# Side-chain changes in a nanobody against gluconolactonase

The target was gluconolactonase (gnl) from Zymomonas mobilis subsp. mobilis.

Target sequence: NGSTIGKITKFSPRLDAILDVSTPIEVIASDIQWSEGPVWVKNGNFLLFSDPPANIMRKWTPDAGVSIFLKPSGHAEPIPAGQFREPGSNGMKVGPDGKIWVADSGTRAIMKVDPVTRQRSVVVDNYKGKRFNSPNDLFFSKSGAVYFTDPPYGLTNLDESDIKEMNYNGVFRLSPDGRLDLIEAGLSRPNGLALSPDETKLYVSNSDRASPNIWVYSLDSNGLPTSRTLLRNFRKEYFDQGLAGLPDGMNIDKQGNLFASAPGGIYIFAPDGECLGLISGNPGQPLSNCCFGEKGQTLFISASHNVVRVRTKTFG

Starting nanobody, numbered sequentially rather than by an antibody scheme: QVQLQESGGGLVQPGSSLRLSCAASGFTFSSYWMHWVRQAPGKGPEWVSSISYSGSSTNYATSVKGRFSISRDNPSKTLYLQMNSLRPEDSAVYYCARESGYDWFESGSYYFDYRGQGTQVTVSS

The two are predicted to dock like this:
């Protein structure tokens, strides 16, 4: 490619420590059905990202461009008729074991993938005997616990799906010893999540246009929420300004600055909650998720039919 | 001004093939994902197929997969739909449409900001 999209908007001079507003938003992949869940695999220097409706996990390198890494990435083919909107994988992270951990919407599980053999295995697929809806995103603590979200987006008819077994859309924590906790059951559309670097806060997005919020949970020493506060509501951006997207994926840099998808693009919030800037796609183009990669100063962003990158001054 | 003009429809027997064309002008054709959408009398629009900027990625509704093939020629600014093994239920007005967005969170449907006048396909014995 070599083309660019969008623009960067500065809301605070504090953005200047994070990125230059003149930095191009460079297109590195095109012709994607729908890009989601990017992850940088440092051991091997490549980007993986999901194409959930295509049921493909794709790989990008500077030398070779885009190739297929896994097909199917999620649900085994043939796909049961009428049951899945999004049969593929979604959010991904490199786990403490060096494997790719996957919020696998179509398989309805947290899966892991060996990056060398490409073998898939189930980490967890149920809570108290009930199958997950369609996991969407995940984030690791330093201790190796994984937080993940379980909205119904992979399922036909969403909350009304014939195969949905839970009467809620949960946020879960899986501890390194295998204990699974339901830590939030009250969100209508839990989606992206991230931990602050000191792990005292868990950020969770809610992708519901009626309640398009990013929440901040205070965590106790066991990594469990004790309270929550609203970081930002995006109803004005969605309804009044007509900006593309809803609160979606997110990531965090080493200083605790949150990079969060919402109507309009990727918003950058300081640890104190101040909104510093916005990375936008072209008009009507949502930016759904992001990850840091290369040497930690490249922000890769899933941008609908594209994947893009932005150079940062901060380190992820 | 954006213009999309479909052609190639007609009356055919079941099992026949047809090739639809859509001539595009007034925009940078190679910068857009393009779609075919069809509408039978008394029914709502039905998405049929999509094709990426370069033509390297294609997708199809389950009802037409394996029978229909979408393609594009960016130099001539033309979109095509090859329809094989036609069935009576394929009878509809076929529209070529330019993608303007996608509703991931609710409908799972594409938005189109422009479409053509359509071309009629009728499959009957």
């Amino acid at each position: 490619n070599g083309s660019t999209i969008g623009k960067i908007t500065k809301f605070s001079p504090r953005l200047d420590a994070i990125l230059d507003v003149s930095t191009p938003i460079e297109v590195i992949a095109s012709d994607i059905q729908w890009s989601e869940g990017p992850v940088w695999v440092k051991n091997g220097n490549f980007l993986l990202f999901s194409d959930p409706p295509a049921n493909i996990m794709r790989k990008w390198t500077p030398d070779a461009g885009v190739s297929i890494f896994l097909k199917p990435s999620g649900h085994a083919e043939p796909i049961p008729a009428g049951q899945f909107r999004e049969p593929g994988s979604n959010g991904m992270k490199v786990g403490p074991d060096g494997k790719i951990w996957v919020a696998d919407s179509g398989t309805r599980a947290i899966m892991k993938v060996d990056p060398v053999t490409r073998q898939r295995s189930v980490v967890v697929d149920n809570y108290k005997g009930k199958r997950f809806n369609s996991p969407n995103d995940l984030f690791f603590s330093k201790s190796g616990a994984v937080y993940f979200t379980d909205p119904p987006y992979g399922l036909t008819n969403l909350d009304e799906s014939d195969i949905k077994e839970m009467n809620y859309n949960g946020v879960f924590r899986l501890s390194p010893d295998g204990r699974l906790d339901l830590i939030e059951a009250g969100l209508s559309r839990p989606n992206g999540l991230a931990l602050s670097p000191d792990e005292t806060k868990l950020y969770v997005s809610n992708s519901d246009r009626a309640s398009p919020n990013i929440w901040v949970y205070s965590l106790d020493s066991n990594g469990l929420p004790t309270s929550r506060t609203l970081l930002r509501n995006f109803r004005k951006e969605y309804f009044d300004q007509g900006l593309a997207g809803l609160p979606d994926g997110m990531n965090i840099d080493k200083q605790g600055n949150l990079f969060a998808s919402a109507p309009g693009g990727i918003y950058i919030f300081a640890p104190d909650g101040e909104c510093l800037g916005l990375i936008s796609g072209n008009p009507g183009q949502p930016l759904s998720n992001c990850c840091f990669g290369e040497k930690g100063q490249t922000l890769f962003i899933s941008a609908s039919h594209n994947v893009v990158r932005v150079r940062t001054k901060t380190f992820g | 001004q954006v213009q999309l003009q479909e052609s190639g429809g007609g009356l055919v027997q079941p099992g026949s093939s047809l090739r639809l064309s859509c001539a595009a002008s007034g925009f940078t054709f190679s910068s857009y994902w393009m779609h075919w959408v069809r509408q039978a009398p008394g029914k709502g629009p039905e998405w049929v197929s999509s094709i990426s900027y370069s033509g390297s990625s294609t997708n199809y509704a389950t009802s037409v997969k394996g029978r229909f093939s979408i393609s594009r020629d960016n130099p001539s600014k033309t979109l095509y739909l090859q329809m094989n093994s036609l069935r009576p239920e394929d009878s509809a007005v076929y529209y070529c449409a330019r993608e303007s967005g996608y509703d991931w969170f609710e409908s799972g449907s594409y938005y189109f900001d422009y479409r053509g006048q359509g071309t009629q396909v009728t499959v009957s014995s």

All structures and binding outcomes described here were predicted by computation, and none was measured experimentally.

## Y111->T

The binder's Y111, in CDR3, had no stable contact with the target. Replacing it with threonine left predicted binding essentially unchanged, and the starting design remained the baseline. Threonine made no lasting contact either, which probably explained the tolerance.

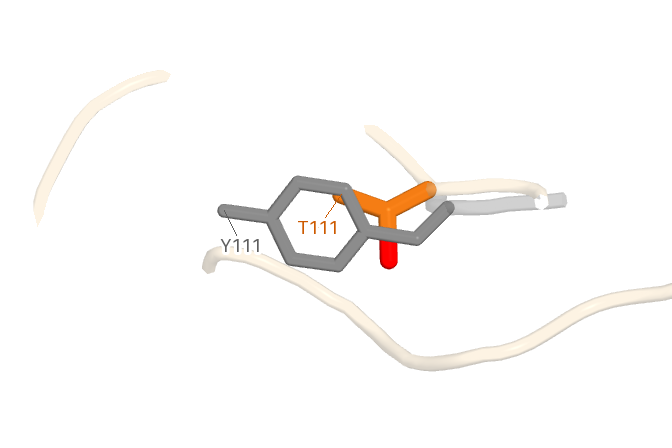
Y111->T is shown with the old side chain gray and the new one orange; target residues, blue in close-ups, are too distant to appear. Dashes in these pictures mark polar contacts in a single prediction; the text goes by what most predictions agree on, which may be fewer bonds.

## S57->T/W104->R/S107->E/Y111->T

In CDR2, S57 hydrogen-bonded to the backbone of target D31. In CDR3, W104 lay against target W34 and E86, S107 grazed target R85, and Y111 lacked a partner.

This variant ranked higher and became the baseline. T57 preserved the hydrogen bond. R104 kept the W34 packing and a backbone hydrogen bond to target R85 while forming salt bridges with target E36 and E86, and E107 paired with target R209. Better charge complementarity was the likely benefit, although no single change could be credited.

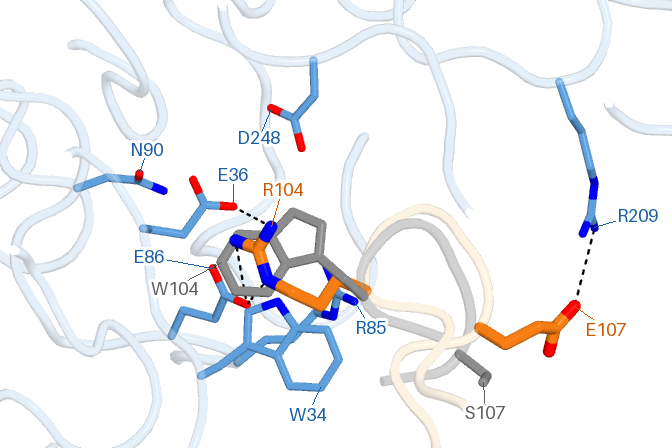
W104->R and S107->E are shown with target residues including W34, E36, E86 and R209.

## Y102->W/R104->L/F105->H

Within CDR3, Y102 rested on target W34, R104 bridged target E36 and E86, and F105 nestled among target Y153, S207, G245, L246 and D248.

Predicted binding was greatly reduced, and the changes were discarded. The binder could not be placed reliably, so its new contacts were unknown. Leucine could not have formed the salt bridges, but the altered rings on either side may also have fitted poorly.

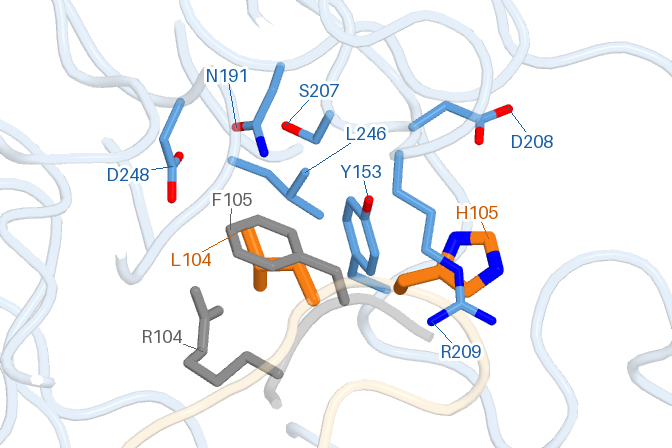
R104->L and F105->H appear with target residues including Y153, S207, L246 and D248.

## W33->Q/Y53->R/E106->I

The binder's W33, in CDR1, covered target D31, I32, Q33 and H305. Y53 in CDR2 also contacted D31 and H305, while E106 in CDR3 paired with target R189 and leaned on R209, close to the like-charged D208.

The combination was predicted to be severely damaging and was dropped. No dependable binding geometry emerged. Losing the broad tryptophan surface was a plausible cause, though inseparable from the other changes.

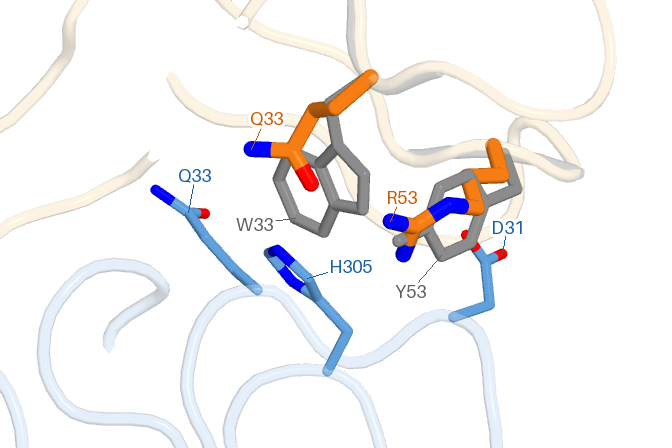
Y53->R and W33->Q are shown near target D31, Q33 and H305, with the old binder superimposed on the new pose.

## S31->N/T57->S/F105->Y/T111->Y

Neither S31, in CDR1, nor T111 consistently reached the target. T57 bonded to the backbone of target D31, and F105 occupied the site containing target L246 and D248.

Predicted binding improved, and all four changes were carried forward. Y105 packed against target G245, L246 and D248 and added a hydrogen bond to D248, suggesting that a hydroxyl-bearing ring suited this partly polar site. S57 only brushed D31, while N31 and Y111 found no partners. The binder's R104 also shifted, losing its bridge to target E36, and the tyrosine's own contribution remained uncertain.

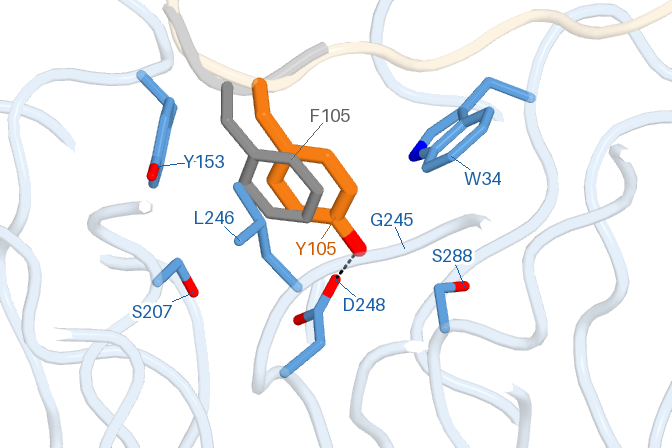
F105->Y is shown among target residues including Y153, G245, L246 and D248.

## S52->H

In CDR2, S52 sat against target D31 and hydrogen-bonded to it. With histidine there, the variant ranked far lower and was rejected. The complex could not be modelled with confidence. Because this change stood alone, the position was clearly sensitive, probably because an imidazole ring could not fit where the small hydroxyl had met the aspartate.

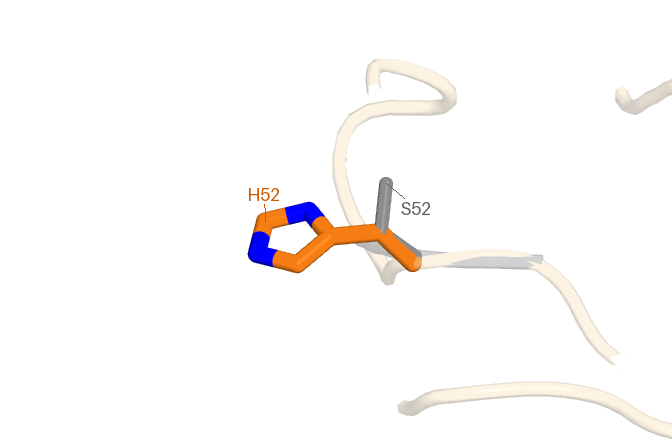
S52->H is shown with the old binder overlaid on the new pose and no target residue near enough to draw.

## S50->I/E107->S

Neither S50 in CDR2 nor E107 in CDR3 held a persistent target contact in the baseline, the latter's earlier salt bridge having lapsed.

The pair was predicted to be highly advantageous and was adopted. I50 packed against target Q33, while S107 skimmed target R85. Elsewhere, binder N59 bonded to the backbone of target P53, binder K65 paired with target E77, and R104 regained target E36. Isoleucine may have filled a gap and settled the surrounding interface, although neither change was tested alone.

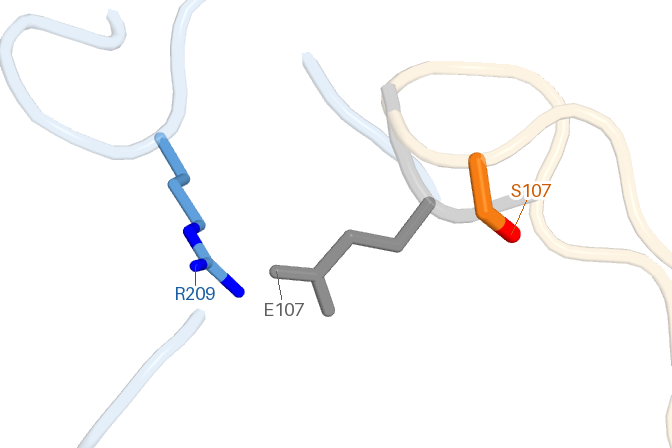
E107->S is shown beside target R209.

## N31->S/S56->E/Y111->T

The binder's S56, in CDR2, lay at the edge of contact with target D31, whereas N31 and Y111 had no regular partners.

A slight reduction in predicted binding left the baseline in place. E56 brought a negative charge near D31, and the backbone hydrogen bonds from binder Y53 and S54 to that aspartate disappeared. Repulsion was a reasonable explanation, but S31 and T111, though still out of contact, could have contributed.

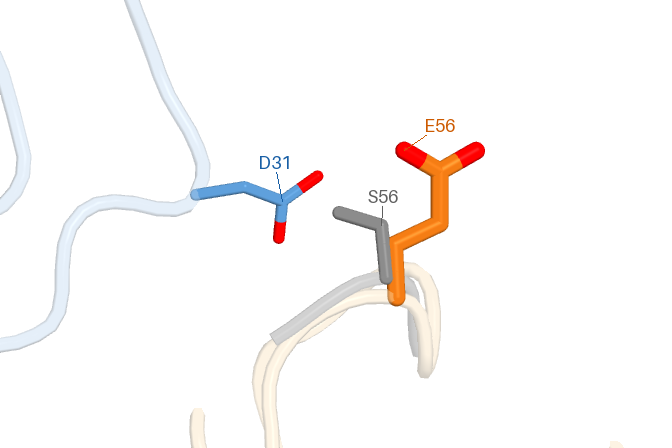
S56->E is shown next to target D31.

## I50->V/S57->D

In CDR2, I50 pressed against target Q33, and S57 was again hydrogen-bonded to the backbone of target D31.

This variant ranked much lower and was set aside. The shorter valine scarcely reached Q33. D57 lost the hydrogen bond and formed a salt bridge with target R58, but also approached the acidic target D51. Lost contacts and repulsion apparently outweighed the new ion pair.

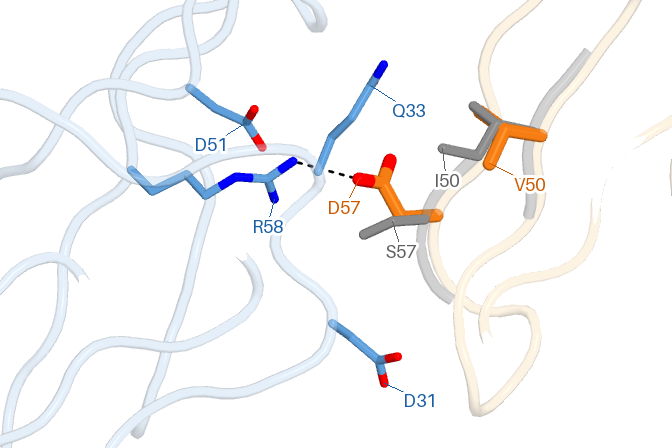
S57->D and I50->V appear with target D31, Q33, D51 and R58.

## N31->S/T62->I/Y111->T

The framework residue T62 lightly touched target I79 and A81, while binder N31 and Y111 had no sustained contacts.

Predicted binding was slightly reduced, so the baseline stood. I62 packed more fully against I79 and A81, and S31 and T111 remained unengaged, leaving the decline unexplained by contacts. Both variants containing N31->S/Y111->T had slipped slightly, which suggested a small cost from that pair.

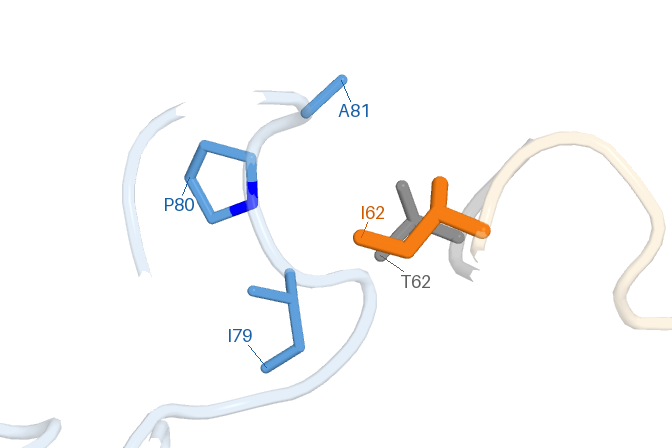
T62->I is shown with target I79, P80 and A81.

## I50->V/T62->Y

The binder's I50 supplied packing against target Q33, and T62 made glancing contact with target I79 and A81.

These changes were predicted to be damaging and were not kept. V50 again hardly met Q33, and Y62, despite its size, merely brushed I79. Both valine variants had now ranked lower, supporting a role for isoleucine's extra reach without isolating it.

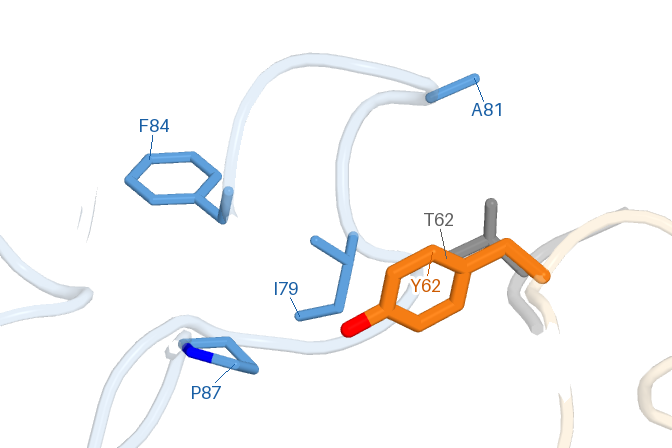
T62->Y is shown with target I79, A81, F84 and P87.

## Y53->R/S57->T/A61->E

The binder's Y53 bonded through its backbone to target D31, and S57 bonded to that aspartate's backbone. Framework A61 had no stable target contact.

The variant ranked slightly higher and became the baseline. R53 and T57 preserved both bonds, E61 found no partner, and R104 gained packing against target Y153. Position 53 probably accepted arginine because its bond used the main chain, which also cast suspicion on the other two changes in W33->Q/Y53->R/E106->I. The source of the small gain was unclear.

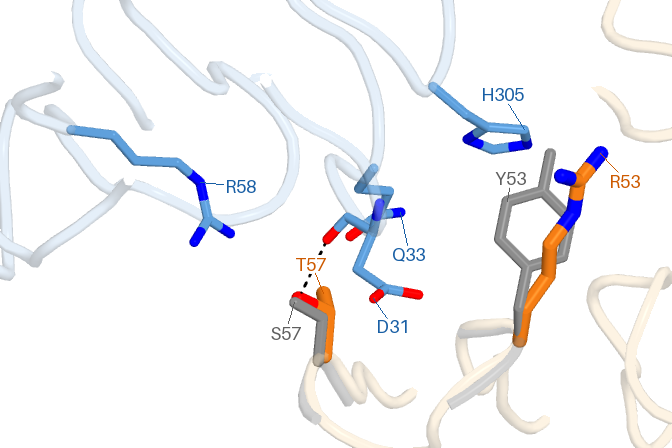
S57->T and Y53->R appear with target D31, Q33, R58 and H305.

## E61->A/G101->A

Neither framework E61 nor G101 in CDR3 steadily engaged the target. Alanine at both positions reduced predicted binding, and the baseline was retained. Neither alanine made a lasting contact, so the interface offered no direct explanation. Glycine may have permitted a useful loop conformation, or the glutamate may have helped indirectly.

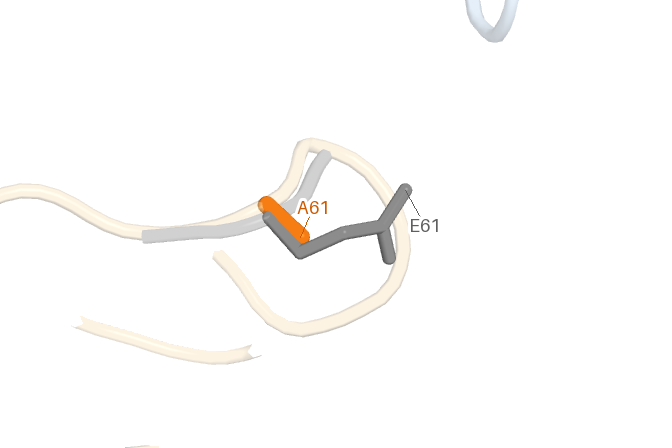
E61->A is shown with no target residue close enough to draw.

## S109->T

S109, in CDR3, had no consistent partner on the target. Threonine was predicted to be tolerated, ranking about level with the baseline, and was not adopted. It too stayed out of contact, so its added methyl group presumably mattered little.

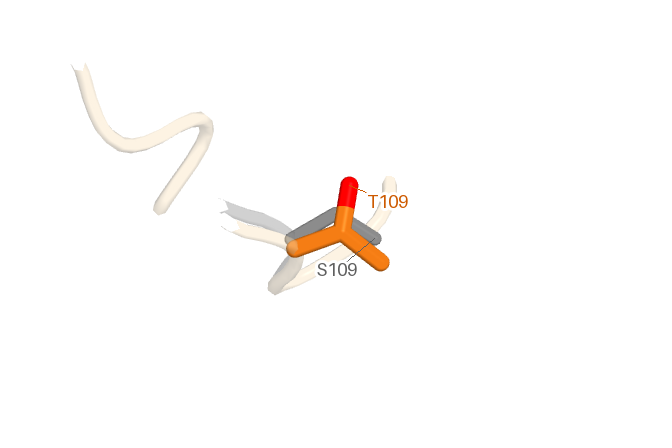
S109->T is shown without target residues, none being nearby.

## The resulting design and the target's preferences

The best design was the Y53->R/S57->T/A61->E variant. It differed from the start by S31->N/S50->I/Y53->R/S57->T/A61->E/W104->R/F105->Y, ranked far higher, and had a confidently predicted interface.

Final sequence: QVQLQESGGGLVQPGSSLRLSCAASGFTFSNYWMHWVRQAPGKGPEWVSIISRSGSTTNYETSVKGRFSISRDNPSKTLYLQMNSLRPEDSAVYYCARESGYDRYESGSYYFDYRGQGTQVTVSS

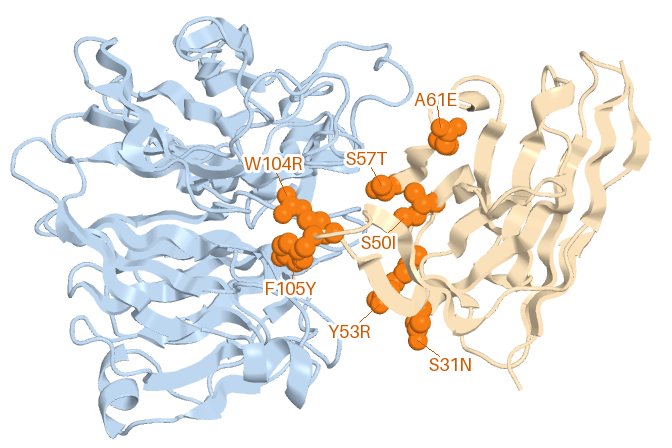
The whole final complex is shown with the target pale blue, the binder pale orange and side chains differing from the start as orange spheres.

In CDR3, the predictions favored an aromatic Y102 against target W34, a long cationic R104 reaching target E36, E86 and D248, and a Y105 that both packed and hydrogen-bonded at D248. Around target D31 to Q33, they favored the binder's broad W33 ring, a hydrophobic I50, and small hydroxyl side chains at 52, 54 and 57. Binder N59, K65 and E99 added polar contacts with target Q33, E77 and H305, respectively, while positions 109 and 111 tolerated threonine.

The clearest feature to avoid was a bulky residue such as histidine at binder position 52. With less certainty, since the changes came in groups, the predictions also disfavored acids at 56 or 57 near target aspartates, a shorter side chain at 50, replacement of G101, and loss of the ring at 33 or the charge at 104.